# Side-chain replacements in a minibinder against an ester cyclase

The target is an ester cyclase from unclassified Euryarchaeota.

Target sequence: MTIAENLRVIDSGIAALNAHDWDRFVRLHAESVIDLNPAAPEPIKGRAAVRAYYEQFNRAFPDLRTQKDRSFGQGDWVCLETTSSGTHKGPLLGPGGQAIPATGKSFSMKVAGVFKLERRQITEVHEYFDLAGFMAQLGLSPK

Starting binder sequence: SKKKTFLKSVKLLVALVKEAAEKNPALLKSVKKYLADMEKNAGKKPKKVLKSAQKIAEAFAKSIPPEDESAFRMIRVEIKMIAFSVKELESQ

Co-folded model of the target and the binder:
């Protein structure tokens, strides 16, 4: 796989996410995908779990939009920086596994992602963002 | 709307259960009627949907090894979202 091909897969993932096309989104991932996410206490493993995590997040933020700020690749890896934003209008999965009712508040935050690709599919996702800042924007402490 | 949110949760749970049980024919067979009941009752009887979802969770708890926990954890999360939505629909 070329770096350019890997970058196009990541771009397709952003497009699918913004279009709420979960079938397309999940097919860009390997069956054995592992997603390390600060908001999840344990690794998210497999297509089903990845789909479920992102669908519930988009359900909490129906206007969720992810804008690519920059990306670059090296070997089988892509680094991606995005700005994500949304308004909290649906139930959100809390850190204790509880459903948090809609607050009506908005967030905007930078997200960095490191992706490993094999055969045009994402096999690893390592996500980095300010979870405390995100929760604070929604009025959901701890402070 | 609250009903739209509930229906999205039901649809996601059905997809999750089918995917998670795909390689376990005995488990899939054991939950098949509850999946059909959820789809049948989704627009009409939210409490029955929740009861069927809880039966699916019971079947998974008996059958799924710890190493497959990620998908089961998300199934349990989605059942909590359905429970929350049922309570919201009842309070209207």
């Amino acid at each position: 796989m070329t770096i350019a091909e890997n970058l196009r897969v990541i771009d397709s993932g952003i497009a699918a996410l913004n279009a709420h096309d979960w079938d397309r989104f999940v097919r860009l991932h390997a069956e054995s995908v592992i997603d390390l996410n600060p908001a999840a206490p344990e690794p998210i493993k497999g297509r089903a779990a990845v789909r479920a995590y992102y669908e519930q997040f988009n359900r909490a933020f129906p206007d969720l939009r992810t804008q690519k700020d920059r990306s670059f690749g090296q070997g089988d890896w892509v680094c991606l920086e995005t700005t994500s934003s949304g308004t909290h209008k649906g139930p959100l999965l809390g850190p204790g596994g509880q459903a948090i009712p809609a607050t009506g508040k908005s967030f905007s935050m930078k997200v960095a992602g490191v992706f490993k690709l094999e055969r045009r599919q994402i096999t690893e996702v390592h996500e980095y963002f300010d979870l405390a800042g995100f929760m604070a924007q929604l009025g959901l402490s701890p402070k | 709307s609250k009903k739209k949110t509930f229906l999205k949760s039901v649809k996601l749970l059905v997809a999750l259960v089918k995917e998670a049980a795909e390689k376990n024919p005995a488990l899939l067979k054991s939950v098949k009627k509850y999946l059909a009941d959820m789809e049948k009752n989704a627009g009409k009887k939210p409490k029955k949907v929740l009861k069927s979802a809880q039966k699916i969770a019971e079947a998974f708890a008996k059958s799924i090894p710890p190493e497959d926990e990620s998908a089961f954890r998300m199934i349990r999360v989605e059942i909590k979202m359905i429970a929350f939505s049922v309570k919201e629909l009842e309070s209207q």

All structures and effects on binding are evaluated in silico rather than measured.

## Leu16Ile and Ser70Met

The first variant, Leu16Ile with Ser70Met, is predicted to destabilize the complex, and no reliable pose emerges. In the starting binder, Leu16 rests on target Ala48 and Ala52, while Ser70 hydrogen-bonds to the backbone of target Lys45. Methionine lacks the hydroxyl suited to such a bond, which may contribute. The starting sequence remains the working design.

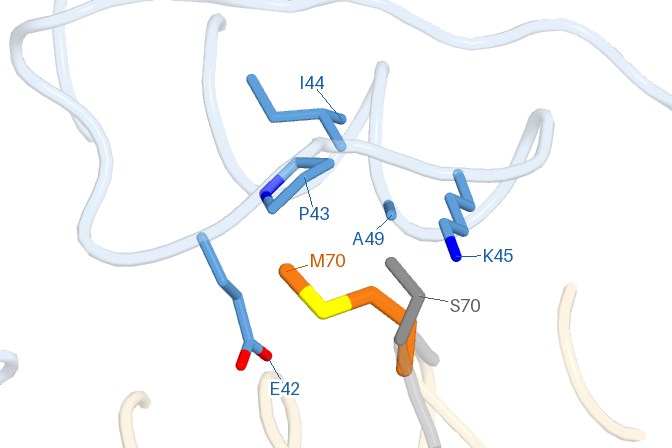
Ser70Met near target Pro43, Ile44 and Lys45, with the old side chain in gray, the new one in orange and target residues in blue. These views use one predicted model apiece and draw its polar contacts as dashes; only those that persist from model to model count as bonds in the text.

## Leu16Val and Met74Tyr

Combining Leu16Val with Met74Tyr is predicted to be highly advantageous. The shorter Val16 keeps target Ala52 but releases Ala48. Tyr74, on binder helix 4, retains methionine's contacts with target Ala49, Ala52 and Tyr53 and adds a backbone hydrogen bond to Gln56. A broad ring plausibly covers this nonpolar patch better, although the two effects cannot be separated. Both replacements enter the working design.

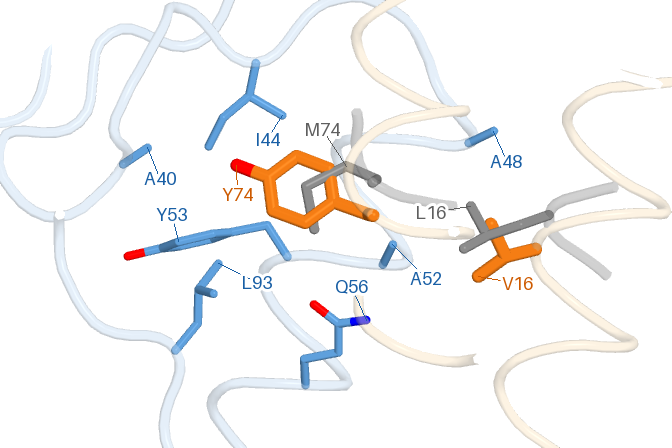
Met74Tyr and Leu16Val with target Ile44, Ala48, Ala52, Tyr53, Gln56 and Leu93.

## Glu67Phe, Ala71Leu and Glu78Asp

Glu67Phe, Ala71Leu and Glu78Asp together are predicted to be severely damaging, leaving the binder's placement uncertain. Binder Glu67 lies in a loop without lasting target contact, and Ala71 only grazes target Ala48 and Ala49. Binder Glu78 hydrogen-bonds to target Gln56 and forms a salt bridge with Arg59. Aspartate preserves the charge but may be too short to reach these partners.

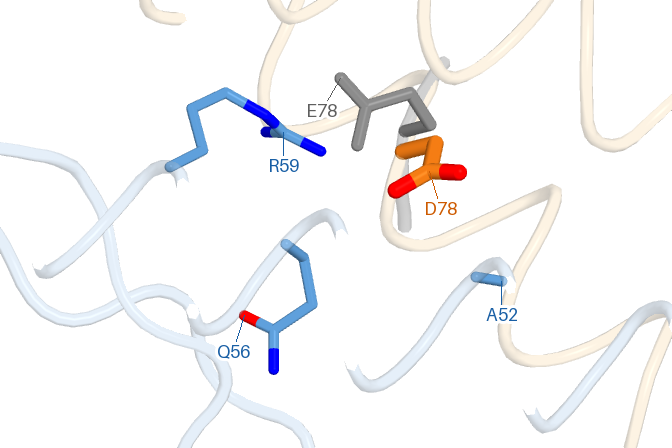
Glu78Asp beside target Ala52, Gln56 and Arg59.

## Lys8Leu and Val77Ala

The pair Lys8Leu and Val77Ala is predicted to stabilize the complex. Binder Lys8 has no persistent partner, whereas Leu8 lies against target Arg59. Ala77 still reaches target Leu93 despite being smaller than valine. Removing a positive charge near an arginine could help, as could a closer fit against Leu93. This variant becomes the working design.

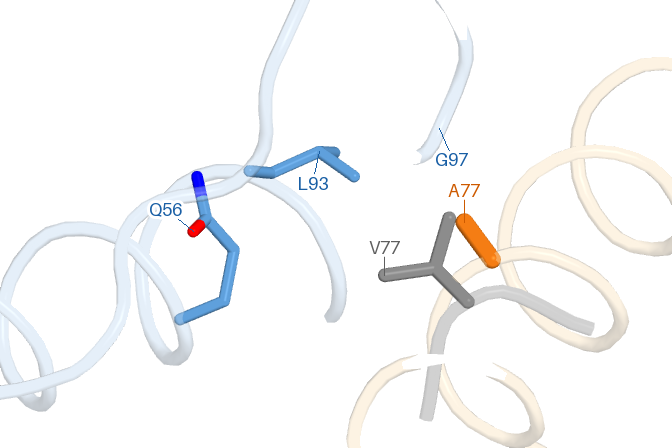
Val77Ala with target Gln56, Leu93 and Gly97.

## Arg73Tyr and Met81Phe

Arg73Tyr with Met81Phe is predicted to be neutral. Binder position 73 moves its contact from target Glu42 to Pro41. Phe81 keeps target Pro91, Leu93 and Ala99 and trades Leu92 for Arg59, while binder Phe84 loses Ala99. The hydrophobic target loop seems to accommodate either side chain at position 81, and the working design is unchanged.

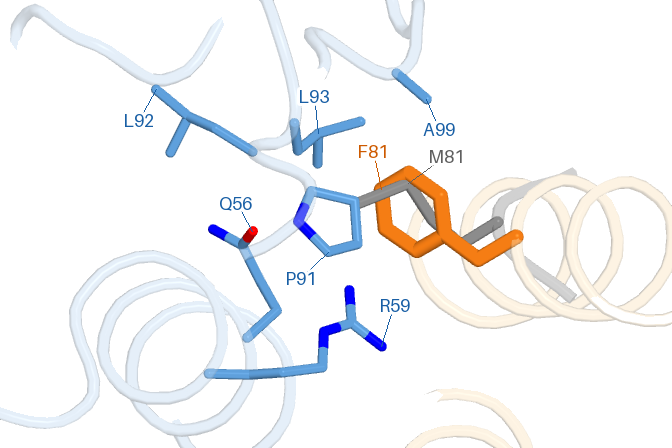
Met81Phe among target Arg59, Pro91, Leu92, Leu93 and Ala99.

## Glu19Tyr and Glu78Leu

For Glu19Tyr plus Glu78Leu, the predicted effect is strongly deleterious, and the pose cannot be trusted. In the working design, Glu19 lies against target Arg47 and Ala48, and Glu78 pairs with target Arg59. Both replacements remove a carboxylate beside an arginine, so lost charge complementarity is a likely cause.

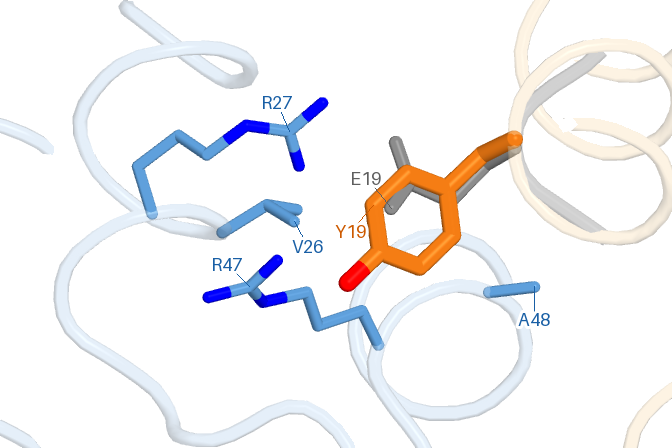
Glu19Tyr near target Arg27, Arg47 and Ala48, with the variant overlaid on the earlier design's pose.

## Val16Leu, Glu22Lys and Met81Phe

A variant carrying Val16Leu, Glu22Lys and Met81Phe is predicted to destabilize the complex markedly. Leu16 touches target Ala48 and Ala52, as valine does in this working design, and Phe81 keeps methionine's partners. Lys22 even gains a salt bridge with target Glu31. However, binder Thr5, Leu12 and Ala15 lose target Pro91, Gln56 and Arg51, respectively. Since Phe81 appears in the earlier neutral variant, a shift of helix 1 caused by the other replacements is the more plausible explanation.

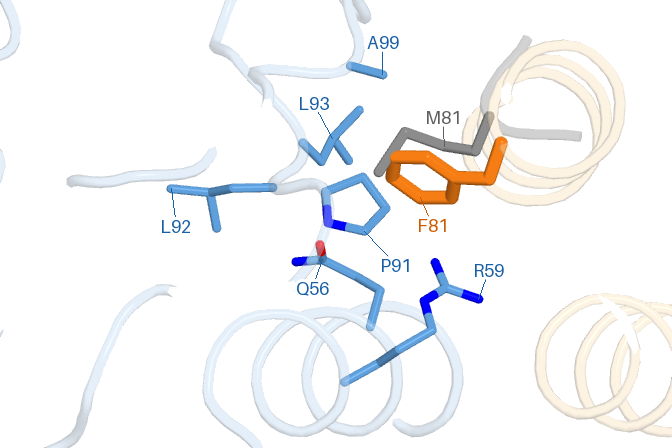
Met81Phe with target Gln56, Arg59, Pro91, Leu92, Leu93 and Ala99.

## Glu19Ile, Ala71His and Ala77Thr

The replacements Glu19Ile, Ala71His and Ala77Thr are predicted to be damaging. Ile19 keeps target Ala48 and exchanges Arg47 for Arg51, but offers no countercharge. Thr77 stays on target Leu93. His71 presses on target Lys45, which alanine only brushes, and binder Ser70 loses both its packing and its backbone hydrogen bond there. The larger histidine may be displacing its neighbor.

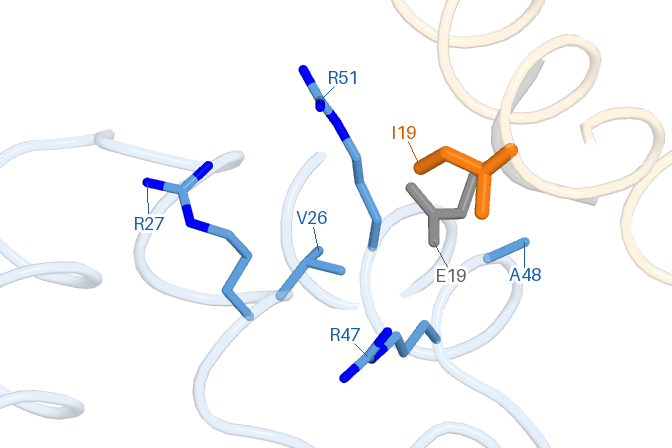
Glu19Ile beside target Arg27, Arg47, Ala48 and Arg51.

## Leu8Phe, Ala77Arg and Glu78Ala

Leu8Phe, Ala77Arg and Glu78Ala are jointly predicted to be highly deleterious, and no dependable pose is found. Binder Leu8 and Glu78 both engage target Arg59 in the working design, and alanine cannot maintain the salt bridge. Arg77 also puts a long, charged side chain where a methyl group meets target Leu93. Either change on helix 4 could account for the loss.

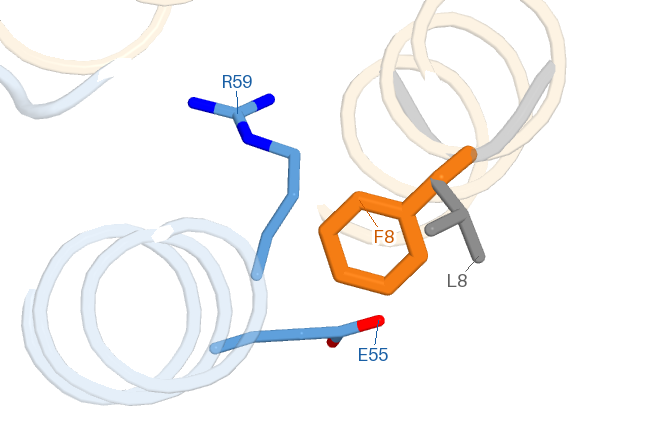
Leu8Phe near target Glu55 and Arg59, with the variant overlaid on the earlier design's pose.

## Glu22Met and Tyr74Arg

With Glu22Met and Tyr74Arg, the complex is predicted to be greatly destabilized, and its arrangement is unresolved. Binder Glu22 has no regular partner, but Tyr74 covers target Ile44, Ala49, Ala52, Tyr53 and Leu93. Burying a charge in that hydrophobic patch is probably the larger cost.

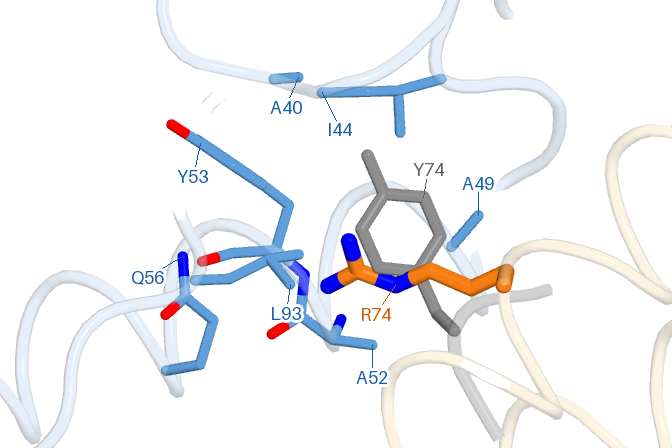
Tyr74Arg among target Ile44, Ala49, Ala52, Tyr53 and Leu93.

## Leu8Phe and Leu12Glu

The combination of Leu8Phe and Leu12Glu is predicted to be deleterious. Phe8 preserves the contact with target Arg59. Binder Leu12 lies on target Glu55 and Gln56, whereas Glu12 leaves Gln56, forms a salt bridge with Arg59 and brings its negative charge close to Glu55. Binder Ser9 also loses its hydrogen bond to Arg59. The repulsion and the lost bond may outweigh the new ion pair.

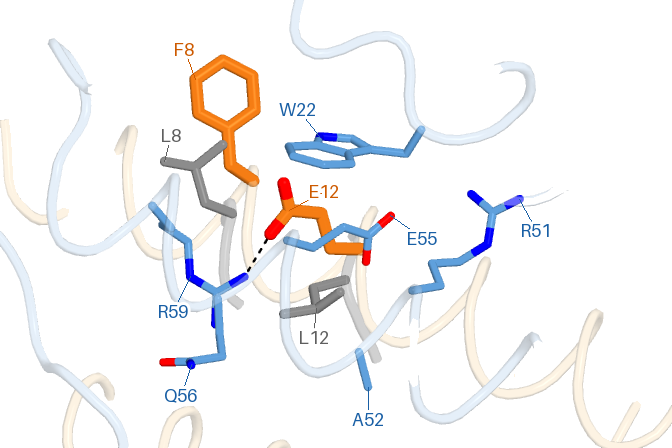
Leu12Glu and Leu8Phe with target Arg51, Glu55, Gln56 and Arg59.

## Leu8Glu, Ala15Val and Arg73Tyr

Introducing Leu8Glu, Ala15Val and Arg73Tyr is predicted to be beneficial. Glu8 only skims target Arg59, so leucine's packing there appears dispensable. Val15 presents a larger nonpolar surface to target Arg51, and Tyr73 replaces the contact with target Glu42 by one with Pro41. Binder Leu12 and Glu19 now also meet Arg51, the latter through a salt bridge, although Glu19 leaves Arg47. Closer enclosure of Arg51 is a reasonable explanation, particularly as Tyr73 brings no net gain in its earlier pairing. All three replacements pass into the working design.

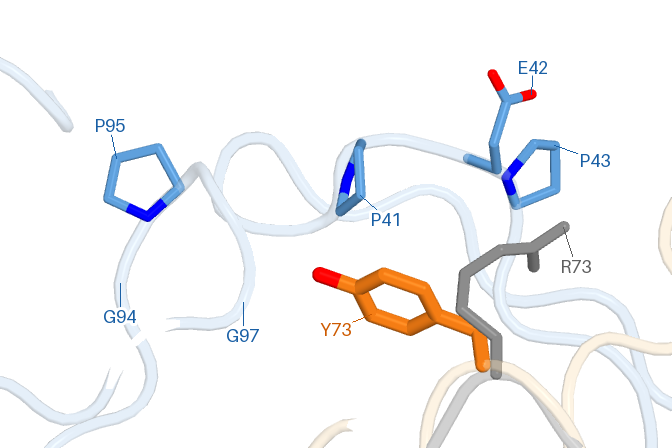
Arg73Tyr near target Pro41, Glu42, Pro43 and Pro95.

## Ala20Tyr and Lys80Glu

Ala20Tyr and Lys80Glu are predicted to be tolerated, with no appreciable gain. Like alanine, Tyr20 makes only glancing contact with target Ala48, while Glu80 gives up lysine's marginal contact with target Gly96 and Gly97. Both positions appear peripheral, and neither replacement is retained.

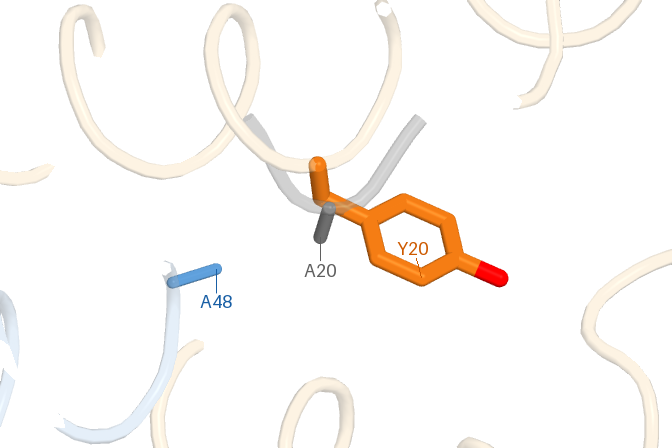
Ala20Tyr beside target Ala48.

## Ser9Trp and Leu12Tyr

Pairing Ser9Trp with Leu12Tyr is predicted to be very damaging. Trp9 lies against target Arg59 but lacks serine's hydrogen bond to it. Tyr12 keeps target Glu55 and reaches Trp22, abandoning Arg51 and Gln56. Binder Thr5 and Tyr74 also lose target Pro91 and Ala52, respectively, suggesting that the two large rings disturb the seating of the binder.

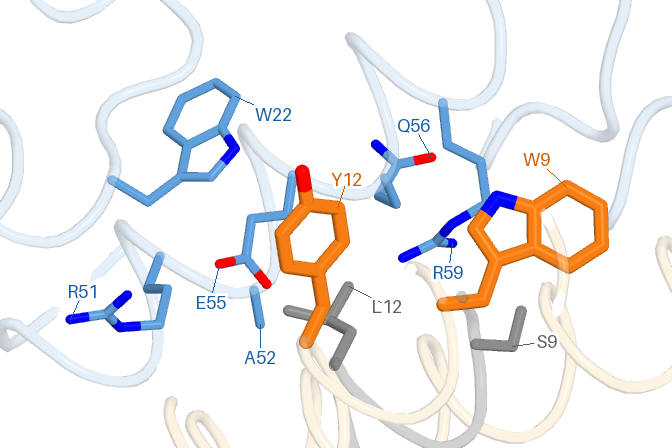
Leu12Tyr and Ser9Trp with target Trp22, Arg51, Glu55, Gln56 and Arg59.

## Glu19Leu and Glu78Tyr

A large destabilization is predicted for Glu19Leu with Glu78Tyr. The binder's salt bridges to target Arg51 and Arg59 both disappear, and it is modelled in a different pose. Leu19 has no stable partner, while Tyr78 hydrogen-bonds to target Arg70 and Glu81 and lies against target Phe72 and Cys79. The two glutamates therefore seem to help hold the binder at its original site.

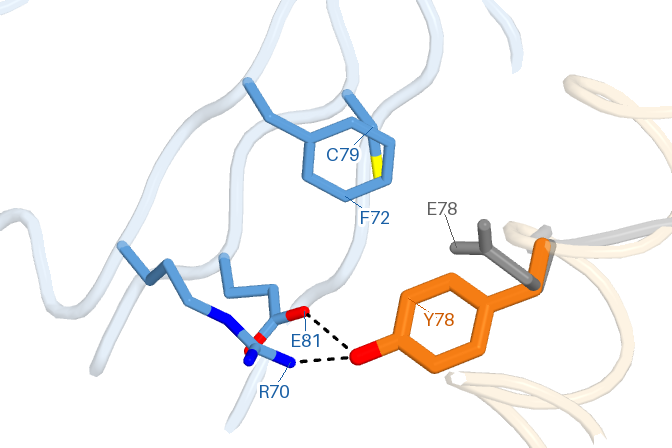
Glu78Tyr with target Arg70, Phe72, Cys79 and Glu81, with the old binder overlaid on the new pose.

## Leu12His and Lys80Ile

The Leu12His and Lys80Ile variant is predicted to be strongly deleterious and yields no convincing pose. Binder Lys80 scarcely contacts the target, whereas Leu12 spans target Arg51, Glu55 and Gln56. A rigid, polar imidazole may be a poor substitute for leucine against the aliphatic portions of these side chains.

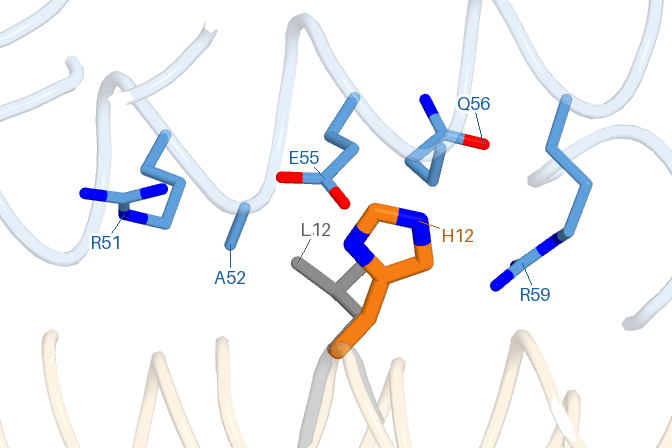
Leu12His near target Arg51, Glu55 and Gln56, with the variant overlaid on the earlier design's pose.

## Val16Ile and Tyr74Asn

Val16Ile together with Tyr74Asn is predicted to destabilize the complex substantially. Ile16 adds target Arg51 to valine's contact with Ala52. Asn74 keeps target Ala49 and Ala52 but loses Ile44, Tyr53 and Leu93, and binder Ser70 loses its hydrogen bonds to the backbone of target Pro43 and Lys45. The small amide probably leaves the hydrophobic patch underfilled.

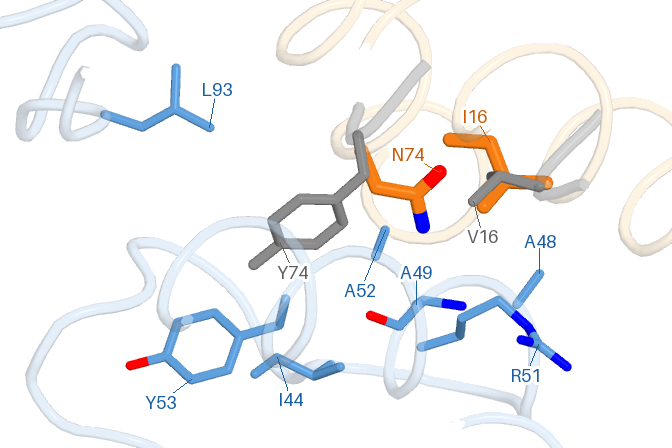
Tyr74Asn and Val16Ile with target Ile44, Ala49, Arg51, Ala52, Tyr53 and Leu93.

## Val16Ala and Lys80Arg

The predicted effect of Val16Ala with Lys80Arg is severely damaging. Arg80 gains a hydrogen bond to the backbone of target Gly97, but Ala16 hardly reaches target Ala52, on which valine rests. Binder Tyr74 slides from target Ala49 and Ala52 toward Pro41 and Glu42, and binder Leu12 loses Arg51. Valine may thus provide just enough bulk to keep both binder helices seated around Ala52.

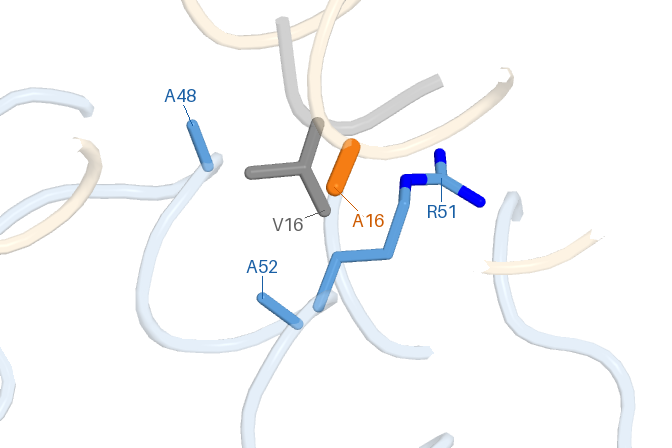
Val16Ala beside target Ala48, Arg51 and Ala52.

## Leu12Phe, Glu19Met and Tyr73Ser

Leu12Phe, Glu19Met and Tyr73Ser in combination are predicted to be highly deleterious. Phe12 gains target Ala52 and Arg59 but leaves Gln56, while binder Tyr74 loses Ala52. Met19 lies along target Arg47, Ala48 and Arg51. It avoids glutamate's like-charge approach to target Asp23 but forfeits the Arg51 salt bridge. Ser73 trades packing on target Pro41 for a hydrogen bond to Glu42. The added contacts apparently do not compensate for those lost.

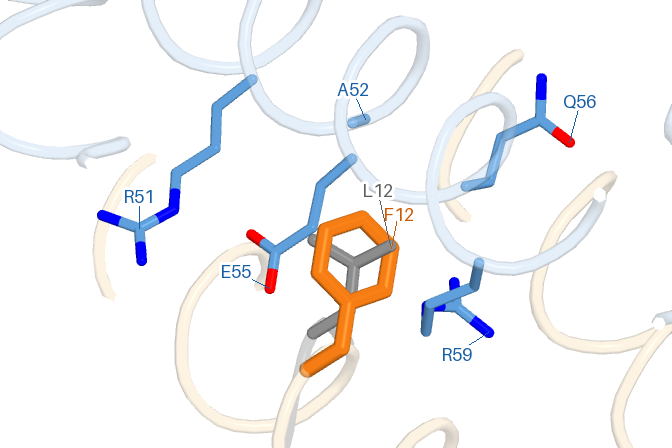
Leu12Phe among target Arg51, Ala52, Glu55, Gln56 and Arg59.

## Final design and interface preferences

The best design is the variant that introduces Leu8Glu, Ala15Val and Arg73Tyr. Relative to the start, it carries Lys8Glu, Ala15Val, Leu16Val, Arg73Tyr, Met74Tyr and Val77Ala. Its interface is modelled with confidence, and its predicted binding is far better than that of the starting binder.

Final binder sequence: SKKKTFLESVKLLVVVVKEAAEKNPALLKSVKKYLADMEKNAGKKPKKVLKSAQKIAEAFAKSIPPEDESAFYYIRAEIKMIAFSVKELESQ

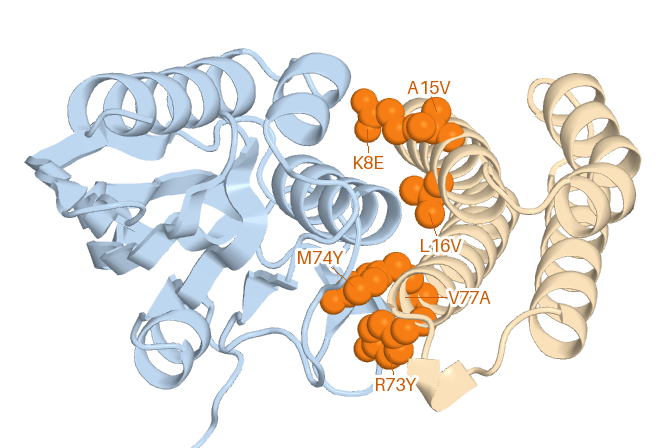
The final complex, with the target in pale blue, the binder in pale orange and side chains that differ from the start as orange spheres.

Because every variant combines replacements, preferences at single positions are inferences. On binder helix 4, the predictions favor tyrosine at 74 over the patch formed by target Ile44, Ala49, Ala52, Tyr53 and Leu93, and a small residue at 77. Hydrophobic side chains at 81 and 84 cover the target loop around Pro91 and Ala99, and Tyr73 meets target Pro41. On helix 1, the predictions favor moderately sized aliphatic residues: leucine at 12, valine at 15 against target Arg51, and valine at 16 against target Ala52.

Polar contacts frame this core. Binder Glu19 and Glu78 pair with target Arg51 and Arg59, respectively, and every variant that replaces either is predicted to be damaging. Binder Lys23 pairs with target Glu31, Ser9 hydrogen-bonds to target Arg59, and Ser70 to the target backbone at Pro43 and Lys45. The predictions favor keeping these groups while avoiding rings or an acid at 12, anything larger or smaller than valine at 16, charged or small polar residues at 74, and added bulk at 9, 70, 71 and 77.